The target was an AAA domain-containing protein from Streptomyces, possibly a single domain of it, with the sequence: MPGTPTAFDELLRETLPRRPYVIVCDEAQQYRRENFEFLRKLWDTCDPKPAIVFVGGREAYETLESDPALASRIYIRLEILAMTEDEVLKAVPDSHPVWRGVDEALLKRVDDQYALGSFRKWVRVTKHVLKGMEYFKADKVDDRVVGWALKRC

The starting design was a 94-residue minibinder: SPESDELYLSVIINKSMSPEEKNEFLSGVIENLKEELQEVVKEKKEKDEDDPEMPELENRIYKLAIIIGGLGAQQAGDLEAVKMYKLKLLMSNI

The two are predicted to dock like this:
């Protein structure tokens, strides 16, 4: 929802007096250096100290680690490993309507040939599947749509 | 292949917390987010169905529910559920 640093900054300031414990920063790979600098300053000046939870990909992690001011304040790093095949079969159909009711064999094909349990690769192939569904005017994901999508990954 | 390239969650917290203190801290976070969810749901109910802000409110409600569910799964140590909520959150941006 807040897509700009100003709106995000105002939300944090309004929330902190009521919620001193945790600030969740979703899609942190989209944050600019100024956003990270603001969060560092906020953490330094608050009493009690909030926990700031960054959720994001490799780019956000690299930014946090490469900035000594931010890195020195990080105490816990939780790395979420890729999904196993069994986890893919459970999570993917629940994650987006396009995969609902799709044969497990097609899910396994996508995972074996490309995604390998990767959250980001599953998102990428899903975007191409949606485009393929539109291109073929398909009502359901099938081998043709999957093949078309995988070629574009 | 380095599966660690995918997603990271970094937490900046006071290092001195015991496991019990961390659990209580996380419970407090979940409760605060549930209260925020209730406030957004109330705001949605006060608006007309065709209000131009409605899609944004519905998305906010959906994302808050996913985040609350994911944190609860993490607190319970249900790592499989954590992954399911993580994928759901990422897919919510498509």

In the starting complex, a binder strand paired with the target backbone at I52, F54 and G56. The binder's first helix lay against target V22 and A51, while its third covered a largely nonpolar surface including target M83, A91, F119 and V123. All structures and effects described here were computed by structure prediction, and binding was never measured. Each design was made from, and compared with, the best so far, called the reference. Mutated positions always belong to the binder.

The first design changed L to W at position 9 and M to S at position 91. Strand residue L9 had packed against target L78, and M91, in the third helix, against target S95, W122, V123 and T126. Predicted affinity was about the same, so the reference stood. W9 additionally reached target I80, whereas S91 kept only S95. A gain and a loss may have cancelled, but neither mutation was tested alone.

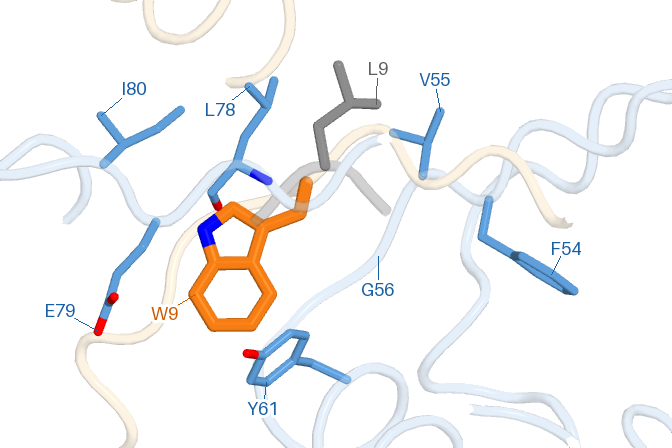
L to W at position 9 near target L78 and I80, with the old side chain in gray, the new one in orange and target residues in blue. Throughout, dashed lines are the polar contacts of just the one model drawn; the text follows the consensus of the predictions, so the two can differ.

Another design combined S to Q at loop position 4 with L to M at strand position 7. S4 had no steady target contact, and L7 only grazed target G56 and G57. The pair left predicted affinity essentially unchanged and was not kept. Q4 brushed target R58 and M7 rested against target V55 and G56, apparently adding little.

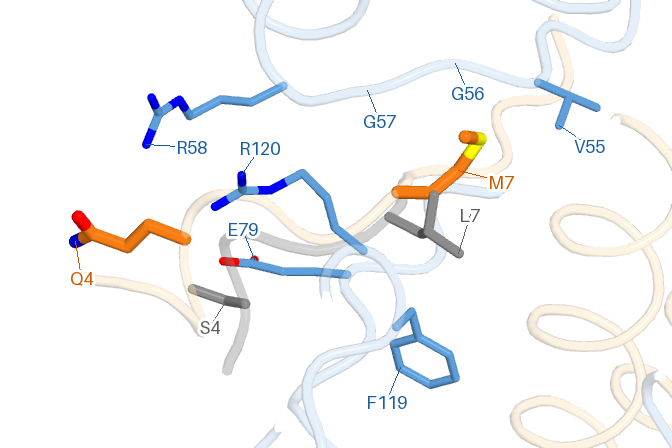
L to M at position 7 and S to Q at position 4, with target V55, G56, G57 and R58.

Next came E to Y at position 36 and E to F at position 56, in the first and second helices. Neither glutamate had engaged the target consistently. This design was predicted to bind about as tightly as the reference and was set aside. Y36 lay against target E14 and R19, a polar patch that may offer a ring little burial, while F56 found no lasting partner.

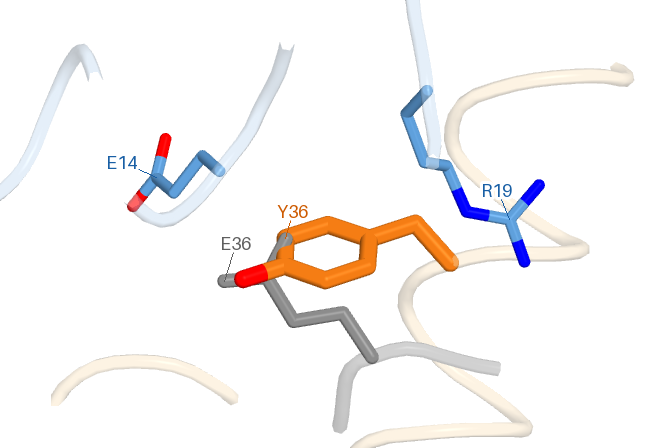
E to Y at position 36, with target E14 and R19.

D to S at loop position 5 replaced a residue that had packed against target R58 and formed a salt bridge with it. Predicted affinity held level, and D5 was retained. The serine hydrogen-bonded to target E79 instead, so one polar interaction probably substituted for another.

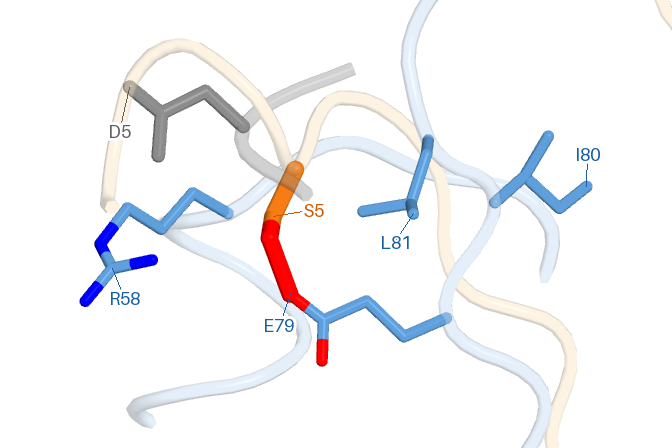
D to S at position 5, with target R58 and E79.

S to N at position 4 was paired with L to M at position 87. S4 had lacked a steady partner, whereas L87, in the third helix, sat among target M83, A91, V92, S95 and F119. No clear change in binding was predicted, and the reference remained. N4 skimmed target R58 and L81. M87 exchanged target V92 for W122 and kept the rest, suggesting that the pocket accepts either similarly sized nonpolar side chain.

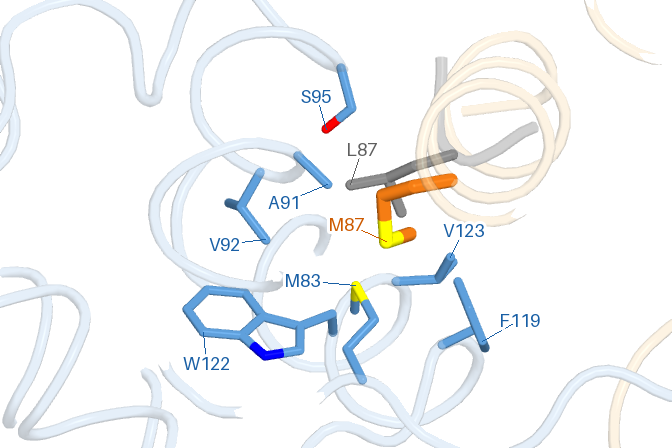
L to M at position 87, with target M83, A91, V92, F119 and W122.

The following design carried Y to M at position 8 and F to V at position 25. Y8 had packed against target Y61 and made a backbone hydrogen bond with target G56, while F25, in the first helix, touched target A51. Predicted affinity was similar, and neither mutation was adopted. M8 still met Y61 but lost the hydrogen bond, and V25 no longer reached the target steadily. The lost interactions seemed dispensable in this background.

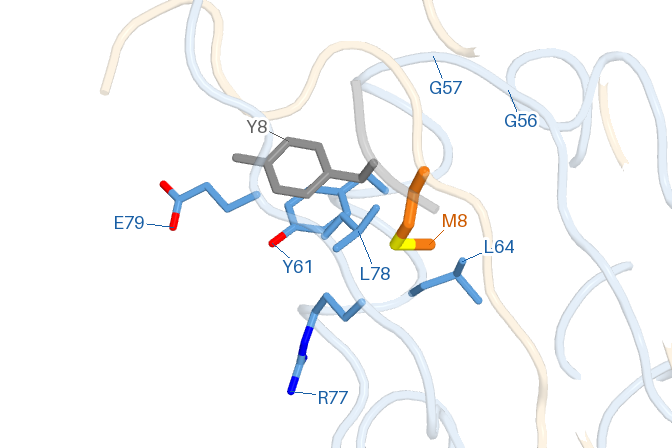
Y to M at position 8, with target G56, Y61 and L64.

Y to A at position 8 was then examined alone, removing the ring that lay against target Y61. Predicted affinity again stayed level, and Y8 was kept. The alanine made only glancing contact with target F54, V55, G56 and L78. Together with the methionine result, this suggested that the ring contributed little.

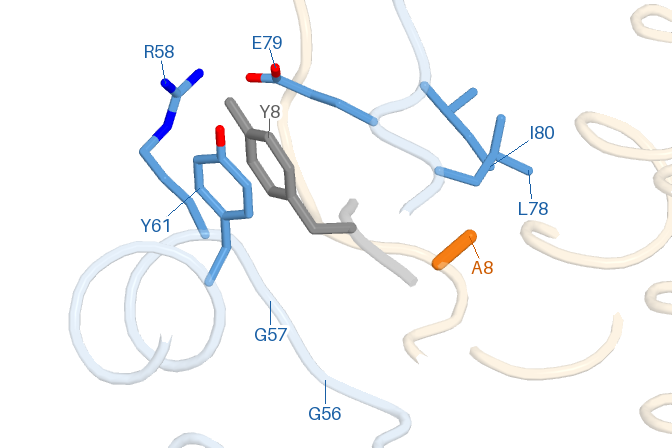
Y to A at position 8, with target G56, Y61 and L78.

L to I at position 9 was combined with K to L at position 86. L9 had contacted target L78, and K86, in the third helix, target I80 and F119. Predicted affinity was higher, and this design became the reference. I9 packed against both L78 and I80 and formed a backbone hydrogen bond with L78, while L86 kept the lysine's partners. Beta-branched isoleucine suits a strand, and leucine removes a charge from a nonpolar contact. Either could account for the gain.

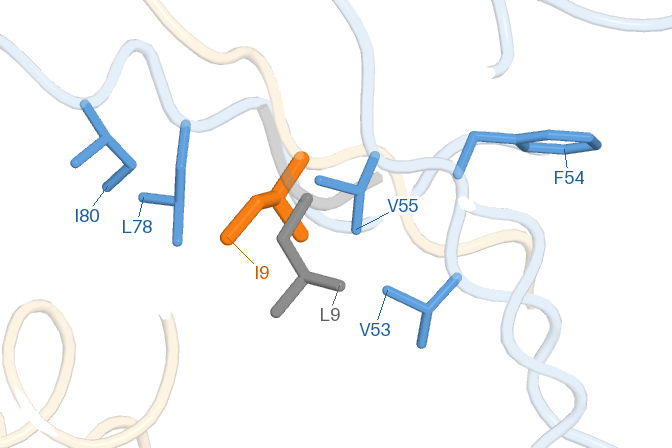
L to I at position 9, with target V53, V55, L78 and I80.

V to L at position 82 lengthened a third-helix residue that had no steady target contact. The mutation was predicted to boost binding and was carried into a new reference. L82 only grazed target I80, although binder L7 now also packed against target V55 and G56, and a few other contacts were lost. These shifts did not clearly explain the gain; leucine's greater helix propensity may have helped.

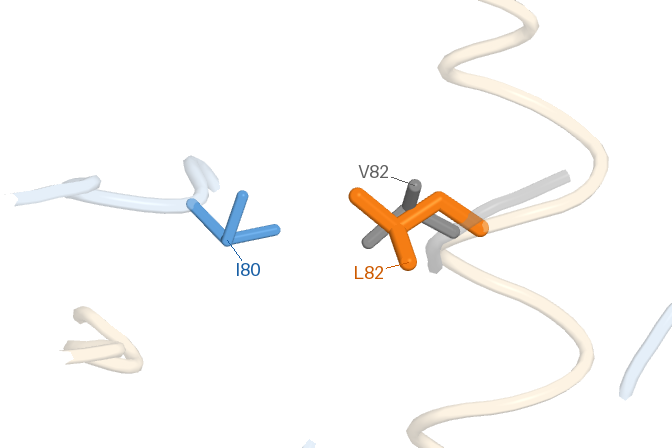
V to L at position 82, with target I80.

The next design introduced N to A at loop position 14 and L to F at position 86. In the reference, N14 lightly touched target W43 and K49, and L86 packed against target V55 and I80. Predicted affinity decreased, and both mutations were discarded. A14 settled against W43. F86 met target F119 instead of V55 and I80, and binder I9 also lost I80. The ring may have been too bulky for this junction of helix and strand, though the alanine could also have been responsible.

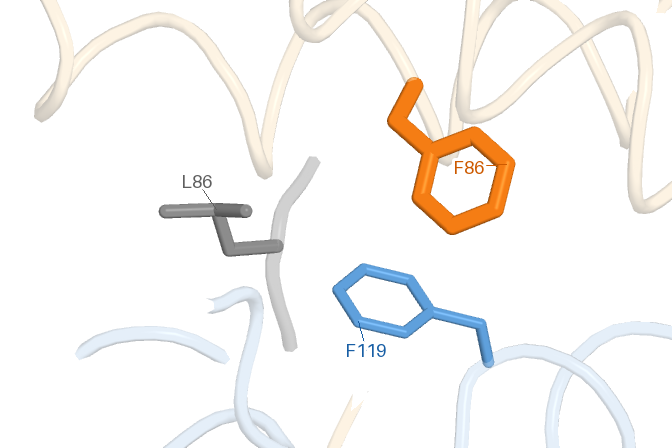
L to F at position 86 beside target F119, with the old binder superimposed on the new pose.

I to R at loop position 13 accompanied E to N at position 80 in the third helix. I13 had packed against target A51 and Y75, and E80 had formed a salt bridge with target K90. This design was predicted to bind more weakly and was dropped. R13 merely brushed target W43 and Y75, N80 barely reached target E87 and K90, and binder I9, S10 and V11 lost packing contacts. Weaker nonpolar packing, the missing salt bridge, or both probably lay behind the decline.

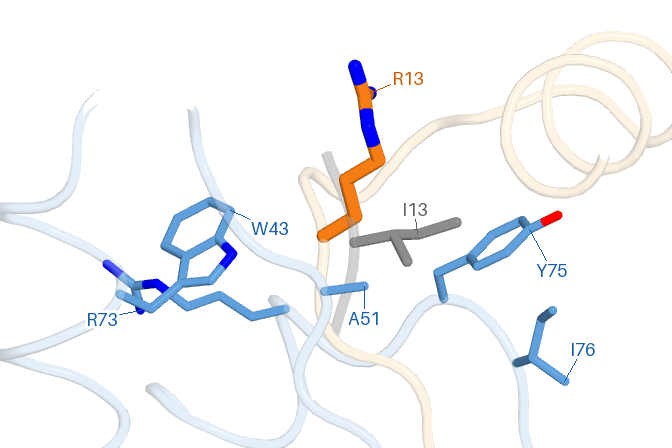
I to R at position 13, with target W43, A51 and Y75.

Two second-helix mutations followed, Y to F at position 62 and Q to H at position 74. In the reference, Y62 had only slight contact with target D94 and S95, as did Q74 with target L78. Predicted affinity increased, making this design the reference. F62 packed against target F119 and R120, and H74 against target I76 and L78, while contacts along the binder strand rearranged. Losing the hydroxyl may have let the ring settle beside F119, and histidine may cover the nonpolar target strand better than glutamine. Their contributions were not separated.

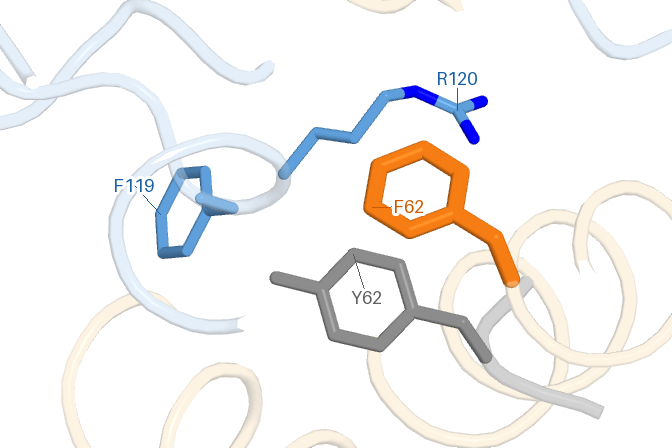
Y to F at position 62 beside target F119 and R120, with the old binder superimposed on the new pose.

N to D at position 14 added a negative charge to a residue that now packed against target K49. Predicted affinity was comparable, so the reference was retained. D14 stayed against the lysine without forming a salt bridge, which may be why the complementary charge brought no benefit.

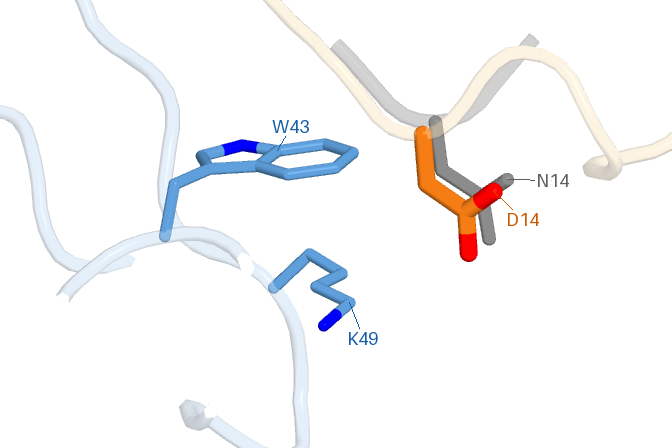
N to D at position 14, with target W43 and K49.

N to D at position 14, beside target K49, was also combined with G to K at position 72, a second-helix site without steady target contact. The combination was predicted to have little effect on binding and was not adopted. D14 touched target W43 and K49, while K72 remained unengaged, consistent with a position outside the interface.

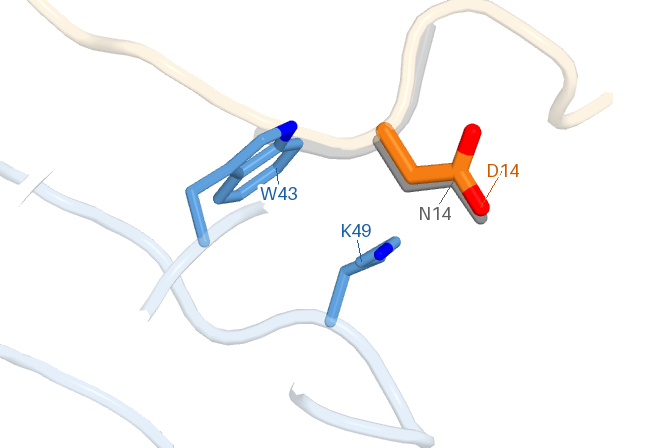
N to D at position 14 in the double mutant, with target W43 and K49.

N to D at position 59 altered a second-helix residue that had hydrogen-bonded to target R120. Predicted affinity showed no clear shift, and N59 stayed. D59 formed a salt bridge with R120 but also lay close to target D26, so repulsion probably offset the attraction.

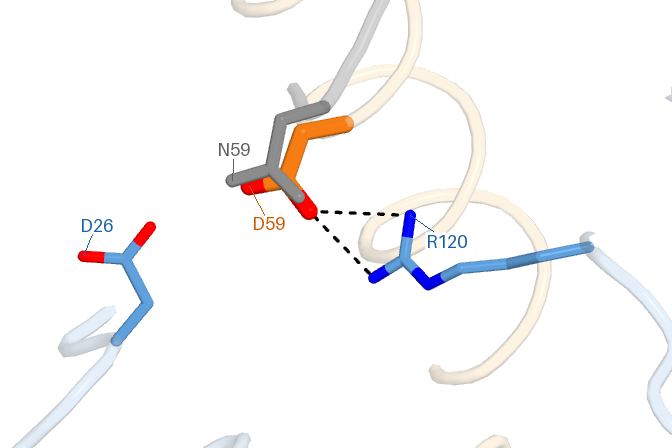
N to D at position 59, with target D26 and R120.

The best design overall carried L to I at position 9, Y to F at position 62, Q to H at position 74, V to L at position 82 and K to L at position 86. Its predicted affinity was far higher than that of the starting design, and its interface was modelled with confidence. Its sequence was: SPESDELYISVIINKSMSPEEKNEFLSGVIENLKEELQEVVKEKKEKDEDDPEMPELENRIFKLAIIIGGLGAHQAGDLEALKMYLLKLLMSNI

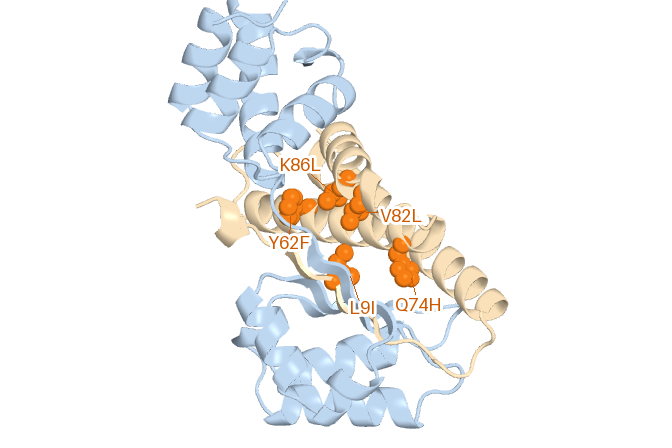
The final complex, with the target in pale blue, the binder in pale orange and side chains that differ from the start as orange spheres.

Overall, the predictions favored a binder strand, positions 7 to 12, that hydrogen-bonded to the target backbone on both sides, at I52, F54 and G56 and at Y75, I76, L78 and I80. Beta-branched nonpolar residues occupied binder positions 9 and 11 to 13, whereas position 8 tolerated even alanine. The other main anchor was nonpolar packing on target F119 and the neighboring helical surface, supplied by binder F62, L86, L87, L90, M91 and I94. Leucine was favored over valine at binder position 82, near target I80, and histidine at 74, against target I76 and L78, was favored in combination with F62.

The predictions argued against phenylalanine at binder position 86 with alanine at 14, and against arginine at 13 with the loss of the acid at 80, although each was tested only as a pair. An acid placed between target R120 and D26, extra charge at binder position 14 and aromatics at the rim offered no predicted advantage.